The site on this DUF968 domain-containing protein from Gammaproteobacteria posed a mixed chemical problem. Its helices offered tryptophan rings and methionine, which suit nonpolar partners, among charged side chains that are costly to bury unpaired. An adjoining loop exposed backbone groups available for hydrogen bonding. The binder, a nanobody, had to accommodate all of this within one surface.

Target sequence: MIPKSKAWRSERYLAWVRSLPCCMTGEEGCEAHHVIGLGWGLSGWGLKAPDSFVMPLTPWAHRMVHQRAEWQPWQVEWLQQTIRAGLTEFANDPDIREQLTHALAFIAAREGATA

Starting nanobody: QVQLQESGGGLVQAGDSLRLSCAASGRTDSIFATGWFRQAPGKEREFVAGIILEGDHTHYADFVKGRFTISRDNVKNTVYLQMNSLKPEDTAVYYCAAKTRPSGRLTSSVYDYWGQGTQVTVSS

Backbone model:
């Protein structure tokens, strides 16, 4: 569990994520959206997940994820795709690399626990 | 499960328009998105245009934006590609494809169902 007061933030990573195609549609013009609604304890009232838990979504795709709960589980795959691409892009940035590695391990633990 | 049938290809002159159709049958309620791909001889298959059926959200490859329009008829389970201002470099076999997963990858590997293709030839 990532403590509320220590959530990692990186504008460098967010800027790169905004340059990626939308996870849902493949379109350009994305925002970097933090994961929502998966019960991971990373977001909620007054909380925002660490910046390692973002994915590129267009405004339209983001609205669909917020409005349609049945689409929220796909964020797991979308996060993994984004993080793996980020590990390649930031192989020489130890801070970003470490946080992305931690995020992948976090996701794997949550997916394994539900099995 | 899902069958896709293209129609509307043919031989046209540069500057002409052509409308392709993709009729879907079978378990059409499982389709998340329908797209058009094209393949010229000796080239890799490339994405042209797509439509997410929920909300009729459309998107296009950069090279065709502004000239092609994707749309659908929900009642007929048919997706259309209106191609305007055709150029000789648009000559290719055009394939209709469908995917059941909400993936933004535009490569052919994420599309589960494919039509047989329809030839479009644009002469100068």
């Amino acid at each position: 569990m990532i403590p509320k007061s220590k959530a990692w933030r990186s504008e460098r990573y967010l800027a790169w994520v905004r340059s990626l195609p939308c996870c849902m549609t493949g379109e350009e013009g994305c925002e970097a959206h933090h994961v929502i609604g998966l019960g991971w304890g990373l977001s909620g009232w007054g909380l925002k997940a660490p910046d390692s838990f973002v994915m590129p979504l267009t405004p339209w795709a983001h609205r669909m994820v917020h409005q349609r709960a049945e689409w929220q589980p796909w964020q797991v795959e979308w996060l993994q795709q984004t993080i793996r691409a980020g590990l390649t892009e930031f192989a020489n940035d130890p801070d970003i690399r470490e946080q992305l590695t931690h995020a992948l391990a976090f996701i794997a633990a949550r997916e394994g626990a539900t099995a | 499960q899902v069958q896709l049938q293209e129609s509307g290809g043919g031989l046209v002159q540069a500057g002409d328009s052509l409308r392709l159709s993709c009729a879907a049958s079978g378990r059409t309620d499982s389709i998340f998105a329908t797209g058009w791909f094209r393949q010229a001889p000796g080239k890799e298959r490339e994405f042209v245009a797509g439509i997410i059926l929920e909300g009729d959200h459309t998107h296009y490859a950069d090279f065709v934006k502004g000239r092609f329009t994707i749309s659908r008829d929900n009642v007929k389970n048919t997706v259309y590609l209106q191609m305007n201002s055709l150029k000789p470099e648009d000559t290719a076999v055009y394939y209709c494809a469908a995917k059941t997963r909400p993936s933004g990858r535009l490569t052919s590997s994420v599309y589960d169902y494919w039509g047989q293709g329809t030839q479009v030839t644009v002469s100068s």

Residues are numbered sequentially along each chain, without an antibody scheme. The site comprised the target's helical residues W60, M64, E70, W71, W74 and E77, along with its loop residues C22 to E27 and R68. All structures and binding outcomes here were computed by a prediction model, not measured. Each step edited the parent, meaning the best design up to that point.

## Step 1: K99E

K99E reversed a charge in CDR3, where the lysine had no steady contact with the target. Seemingly, the variant's predicted affinity was lower than the parent's. The model could not place it with confidence, so contacts gave no explanation, and the edit was dropped.

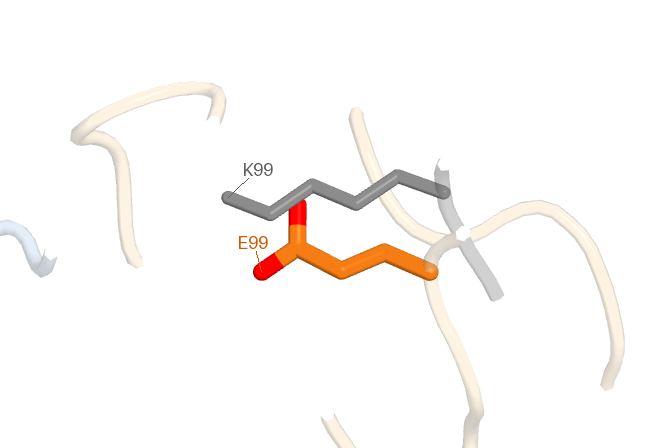
K99E, with no target residue near enough to draw; close-ups show old side chains in gray, new ones in orange and target residues in blue. Only one of the repeated predictions is pictured each time, with dashes for its possible hydrogen bonds; the text goes by what most predictions agree on, which may be fewer bonds.

## Step 2: S103Y

S103Y enlarged a CDR3 serine that only grazed the target's C23 and M24. It likely left predicted complex formation unaffected. The tyrosine lay against the target's E77 and hydrogen-bonded to it, while the binder's G104 gained a backbone bond to target G26. These additions may have merely repaid the cost of desolvating polar groups. The parent stayed.

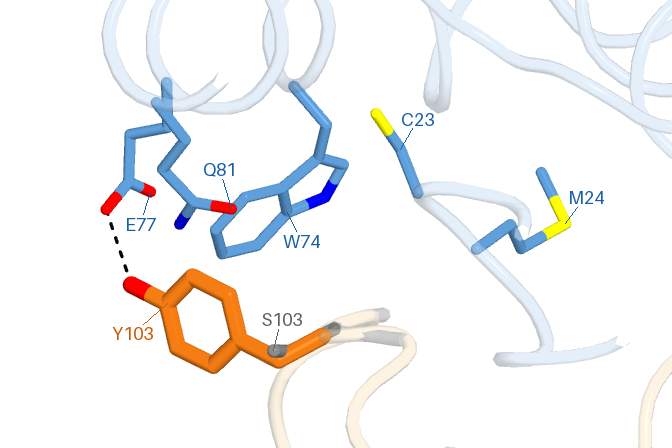
S103Y with target C23, M24, W74, E77 and Q81.

## Step 3: P102N

P102N replaced a CDR3 proline that rested on the target's W74 and W78 and made a backbone hydrogen bond to W78. The takeaway was that predicted binding deteriorated sharply. No reliable pose emerged, and the edit was discarded. A polar amide is probably a poor substitute for a nonpolar ring against tryptophans, and the loop also lost proline's rigidity.

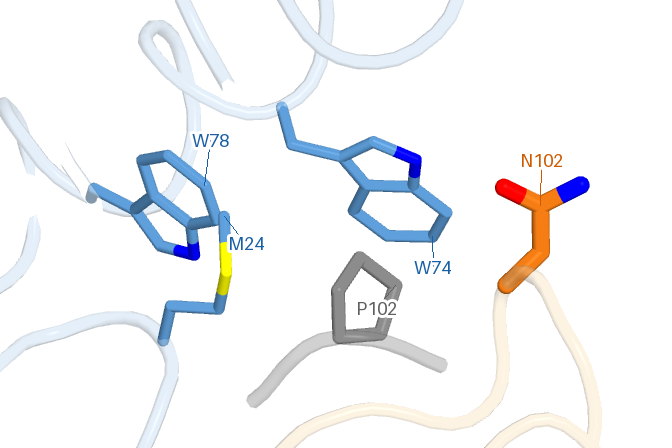
P102N overlaid on the parent's pose, with target M24, W74 and W78.

## Step 4: F32E+S103Y+G104P

F32E+S103Y+G104P changed the CDR1 phenylalanine lying against target M24 and W71, the lightly engaged CDR3 serine, and the glycine whose backbone bonded to that of target C23. In the model, the combination appeared to compromise binding severely. It had no dependable placement and was dropped. Since S103Y had been neutral alone, suspicion fell on the other edits: glutamate put charge against a nonpolar patch, and proline removed a backbone NH. Their effects could not be separated.

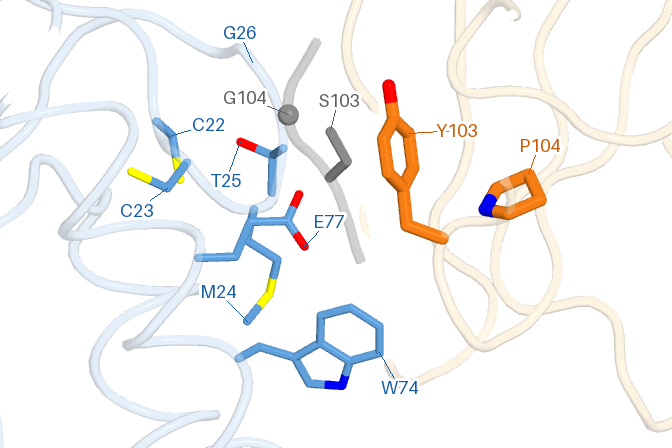
S103Y and G104P overlaid on the parent's pose, with target C22 to G26, W74 and E77.

## Step 5: H57V

H57V replaced a CDR2 histidine that hydrogen-bonded to target E27 and leaned on both E27 and W60. The outcome was no real change in predicted binding. Valine touched the same residues without the hydrogen bond, and the binder's I52 lost contact with target W60. Covering this surface apparently mattered more than the polar bond. The histidine stayed.

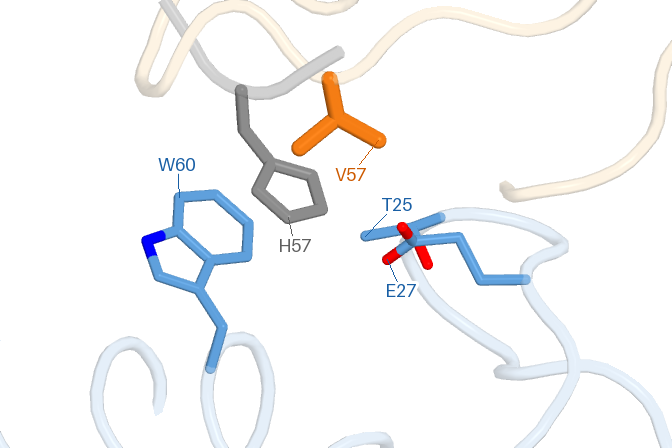
H57V with target T25, E27 and W60.

## Step 6: I52D+R101T+S103Y

I52D+R101T+S103Y altered the CDR2 isoleucine nestled against target T25 and W60, the CDR3 arginine that lay on target W74 and formed a salt bridge with E77, and the serine near target C23 and M24. The variant's predicted affinity seemed far lower than the parent's. Its pose was unresolved, and it was set aside. Placing a carboxylate beside a tryptophan and removing the arginine were both plausible causes.

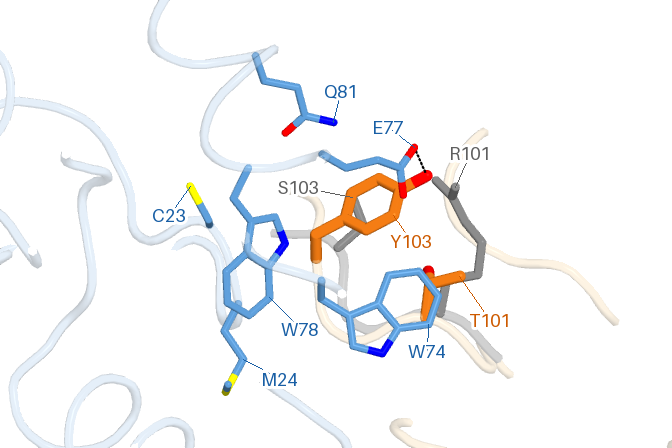
S103Y and R101T with target C23, M24, W74, E77, W78 and Q81.

## Step 7: F32Y+S103P+G104Y

F32Y+S103P+G104Y added a hydroxyl to the ring contacting target M24 and W71, and replaced the small CDR3 residues beside target C23. Together they likely disfavored complex formation, by a large predicted margin. The model found no convincing arrangement, and the parent stayed. Proline followed by a bulky tyrosine may have distorted the CDR3 stretch that met the target's backbone, though no edit was isolated.

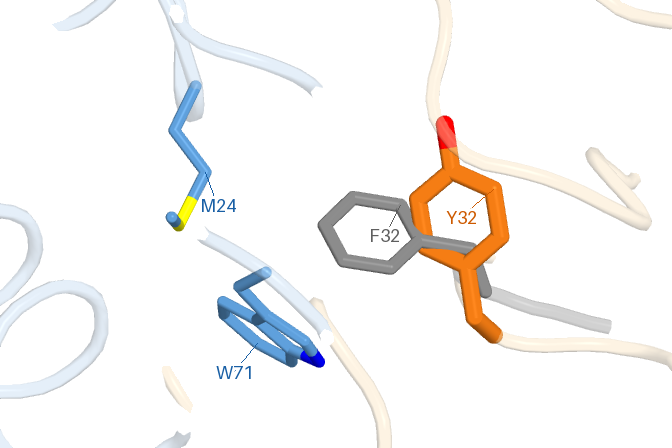
F32Y overlaid on the parent's pose, with target M24 and W71.

## Step 8: P102V

P102V put a nonpolar, branched side chain in place of the proline against target W74 and W78. The takeaway was a steep deterioration in predicted binding. This variant could not be placed reliably either, and was dropped. With both asparagine and valine faring badly, nonpolar character alone seemed insufficient. Proline's ring shape or its constraint on the backbone was probably needed.

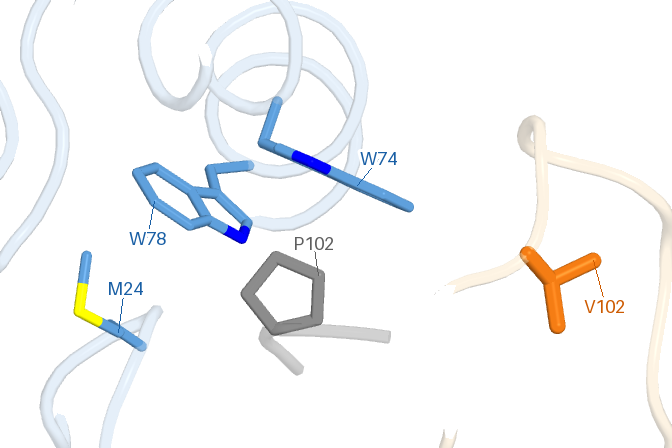
P102V overlaid on the parent's pose, with target M24, W74 and W78.

## Step 9: L106Q

L106Q made a CDR3 position polar, where leucine had rested on target G26. In the model, it appeared to boost binding. Glutamine only brushed target T25, so no new interaction explained the gain. A partly exposed position might accommodate an amide comfortably, and the leucine contact seemed dispensable. This variant became the parent.

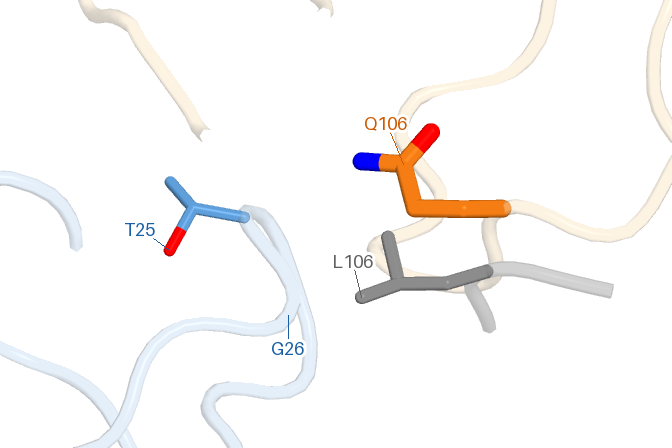
L106Q with target T25 and G26.

## Step 10: F32Y+A33R+T34I

F32Y+A33R+T34I rewrote a stretch of CDR1. The phenylalanine contacted target M24 and W71, whereas the alanine and threonine had no steady target partners. The outcome was a large loss of predicted binding. No trustworthy pose remained, and the edits were discarded. Enlarging adjacent side chains together may have disturbed CDR1 or the packing beneath it, but the responsible edit was unknown.

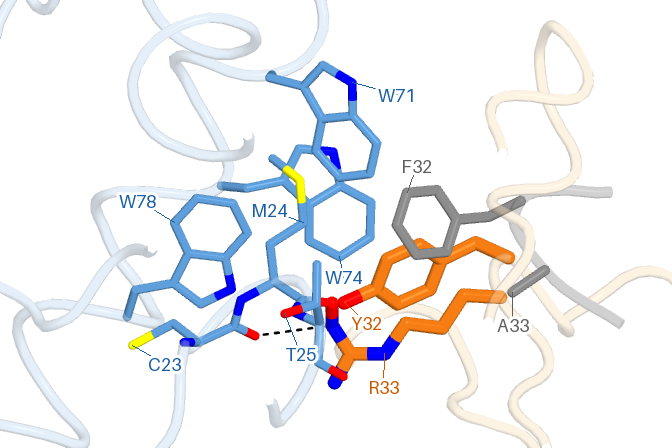
F32Y and A33R with target C23, M24, T25, W71, W74 and W78.

## Step 11: G55R+G104T+Q106A

G55R+G104T+Q106A changed a CDR2 glycine that skimmed target W60, the CDR3 glycine then backbone-bonded to target C23 and M24, and the glutamine near target T25. Seemingly, predicted affinity was about the same as the parent's.

R55 lay on target W60 and formed a salt bridge with E27, while the binder's H57 lost its W60 contact. T104 traded the backbone bonds for packing against target M24 and T25, and A106 made no lasting contact. Gains and losses may have cancelled. The parent stayed, although position 104 had accepted a side chain in this setting.

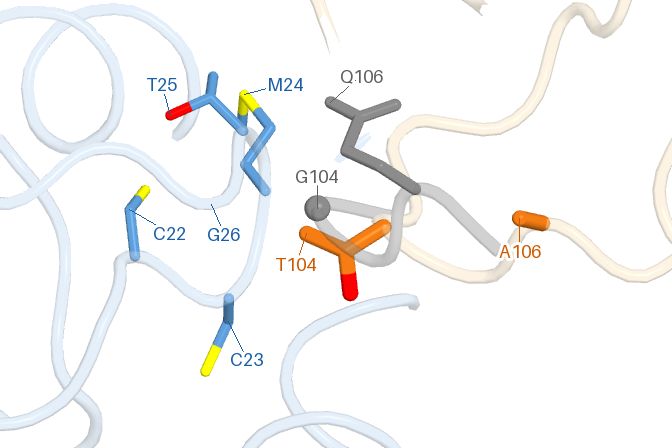
G104T and Q106A with target C22, C23, M24, T25 and G26.

## Step 12: F32Y

F32Y alone added a hydroxyl to the CDR1 ring against target M24 and W71. It likely left predicted complex formation unaffected. Tyrosine preserved that packing and hydrogen-bonded to the backbone of target M24, perhaps just offsetting the hydroxyl's lost contact with water. The edit was not kept. Its neutrality suggested that the losses in steps 7 and 10 depended on the accompanying edits.

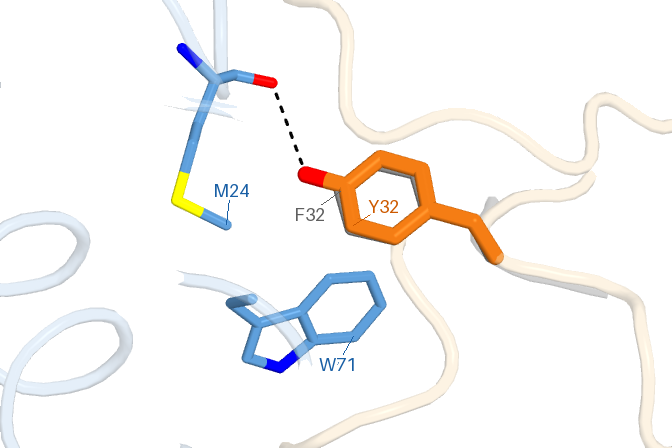
F32Y with target M24 and W71.

## Step 13: A33R+K99E+Q106L

A33R+K99E+Q106L introduced opposite charges at CDR1 and CDR3 positions that lacked steady target contacts, and restored leucine in place of the glutamine brushing target T25. The takeaway was that predicted binding improved.

R33 lay against target T25 and hydrogen-bonded to its backbone, L106 returned to target G26, and the binder's E54 gained packing against target M64. E99 had no steady contact with the target. K99E had been unfavorable alone, and A33R had belonged to an unfavorable combination that retained K99. One possibility is that E99 balanced the new arginine's charge within the binder, but no variant isolated that effect. All three edits were carried forward.

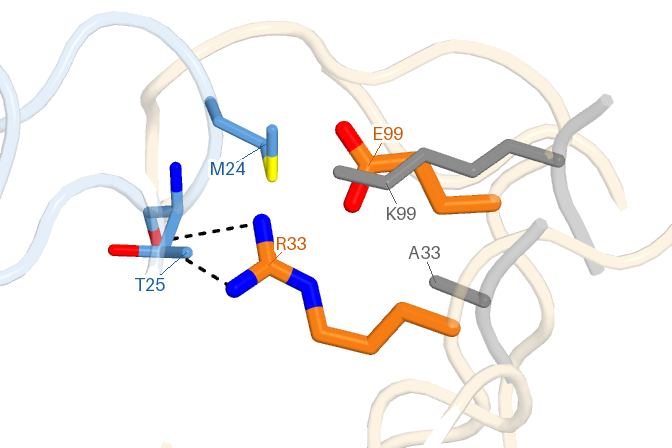
A33R and K99E with target M24 and T25.

## Step 14: E54A

E54A shortened a CDR2 glutamate that touched target M64, formed a salt bridge with R68 and hydrogen-bonded to W71, while sitting near the target's like-charged E70. In the model, it appeared to be neutral for binding. Alanine kept only faint contact with target M64, R68 and W71. Relief from repulsion and desolvation may have compensated for the lost interactions. The glutamate stayed.

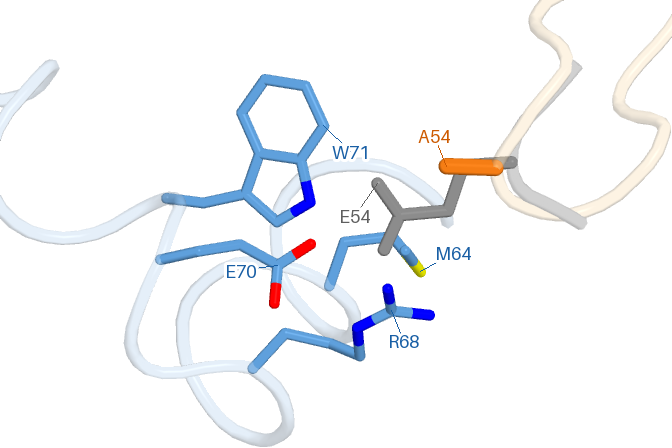
E54A with target M64, R68, E70 and W71.

## Step 15: G104L

G104L added a large nonpolar side chain where the CDR3 backbone bonded to target C23. The outcome was a heavy loss of predicted binding. The model gave no credible pose, and the edit was dropped. Leucine probably crowded the close approach to the target's loop. The smaller, polar threonine had been tolerated alongside other edits, so glycine was not an absolute requirement.

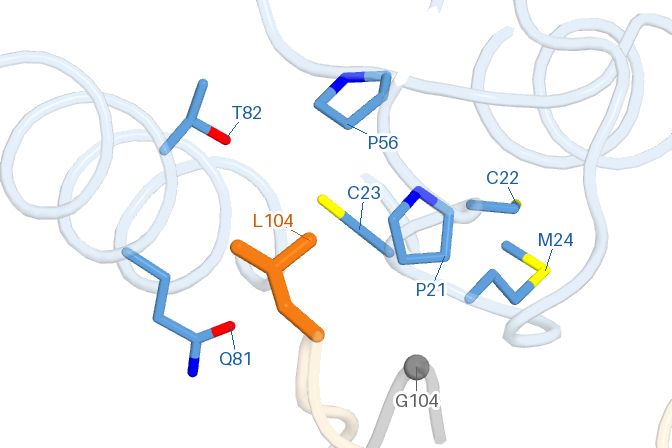
G104L with target P21 to M24, P56, Q81 and T82.

## Step 16: I52D

I52D, now alone, put a carboxylate in place of the CDR2 isoleucine against target T25 and W60. The variant's predicted affinity seemed much lower than the parent's. Its placement was uncertain, and it was discarded. Aspartate probably sacrificed nonpolar packing while bringing negative charge near target E27. This edit might also have been sufficient to cause the loss in step 6.

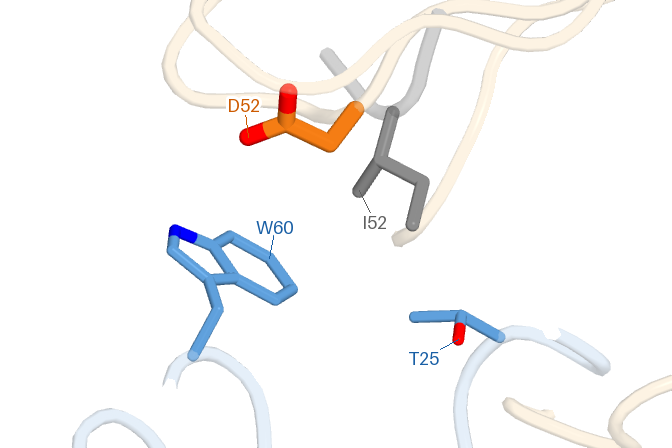
I52D with target T25 and W60.

## Step 17: P102E+G104V+R105Y

P102E+G104V+R105Y changed the CDR3 proline then enclosed by target M24, W71, W74 and W78, the glycine bonded to target C23, and an arginine in light contact with target T25 and G26. The set likely disfavored complex formation, with a large predicted drop. No pose could be assigned with confidence, and the parent stayed. Charge among the tryptophans and crowding at position 104 were plausible causes, consistent with earlier steps. The effect of R105Y remained unknown.

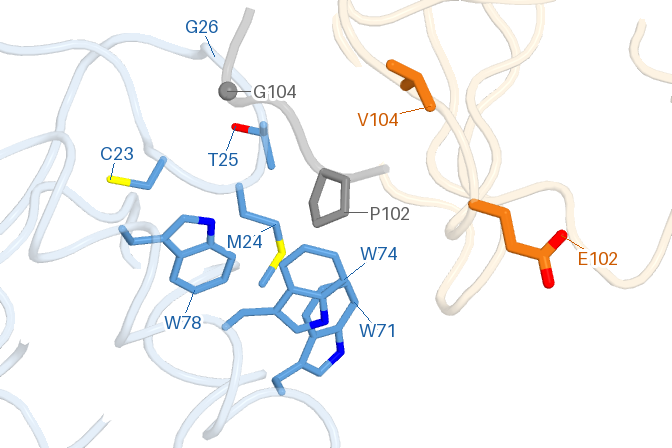
P102E and G104V overlaid on the parent's pose, with target C23 to G26, W71, W74 and W78.

## Step 18: Y111F

Y111F removed the hydroxyl from a CDR3 tyrosine that had no steady target contact. The takeaway was that predicted binding improved. Phenylalanine made no lasting contact either, so the interface did not explain the result. An indirect effect on CDR3's shape was possible. This variant became the parent.

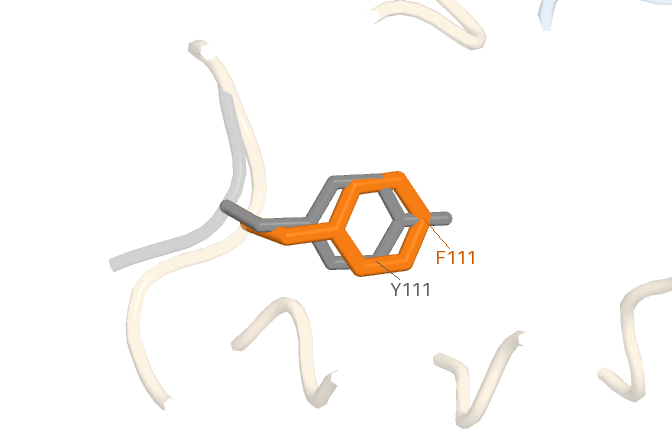
Y111F, with no target residue close enough to be drawn.

## Step 19: I52L

I52L moved the branch point of the CDR2 side chain against target T25 and W60. In the model, it appeared to compromise binding. Leucine touched the same residues, so the contacts alone did not account for the loss. Isoleucine's shape may simply have fitted better, and it was retained.

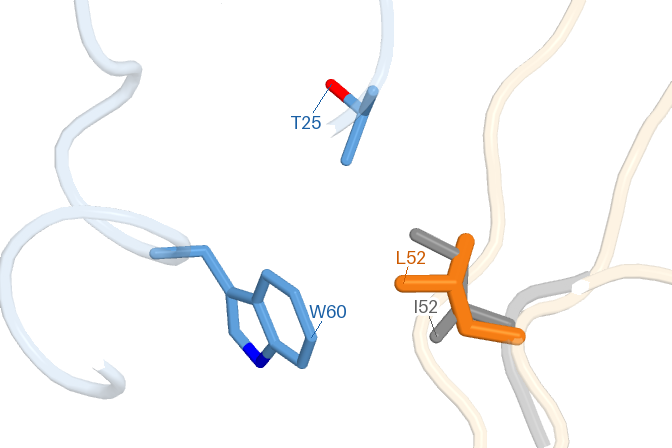
I52L with target T25 and W60.

## The resulting design

The best design came from step 18 and differed from the start by A33R+K99E+Y111F. L106Q had been adopted and later reversed. Predicted binding was far better than at the start, although confidence in the modelled interface was only moderate.

Final nanobody: QVQLQESGGGLVQAGDSLRLSCAASGRTDSIFRTGWFRQAPGKEREFVAGIILEGDHTHYADFVKGRFTISRDNVKNTVYLQMNSLKPEDTAVYYCAAETRPSGRLTSSVFDYWGQGTQVTVSS

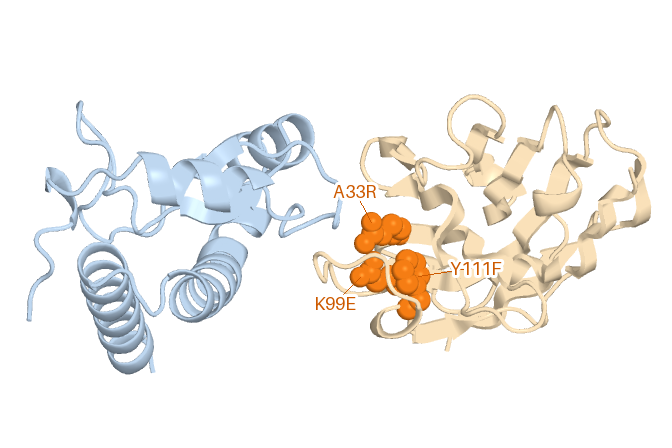
The final complex, with the target in pale blue, the binder in pale orange and side chains that differ from the start as orange spheres.

## What the predictions favored

The predictions favored closely fitting nonpolar side chains against the target's tryptophans. The clearest preferences were binder P102, against target M24, W71 and W74, and binder I52, against target T25 and W60. Even conservative nonpolar replacements lowered predicted binding. At binder position 32, either phenylalanine or tyrosine suited target M24 and W71. Binder R101 lay on target W74 and paired with E77, although its contribution was never isolated.

Along the target's loop, the predictions favored glycine at binder position 104 for a close backbone approach to C23, with threonine tolerated in one combination. Binder R33 reached the backbone of target T25 and was favorable in a set that included E99. Phenylalanine was preferred at binder position 111, away from the interface. Binder positions 54, 57, 103 and 106 were more permissive, and adding or removing polar bonds often changed little.

The changes to avoid, according to the predictions, were replacing the binder's P102, putting charge or a different shape at position 52, adding bulk at position 104, and introducing E99 on its own.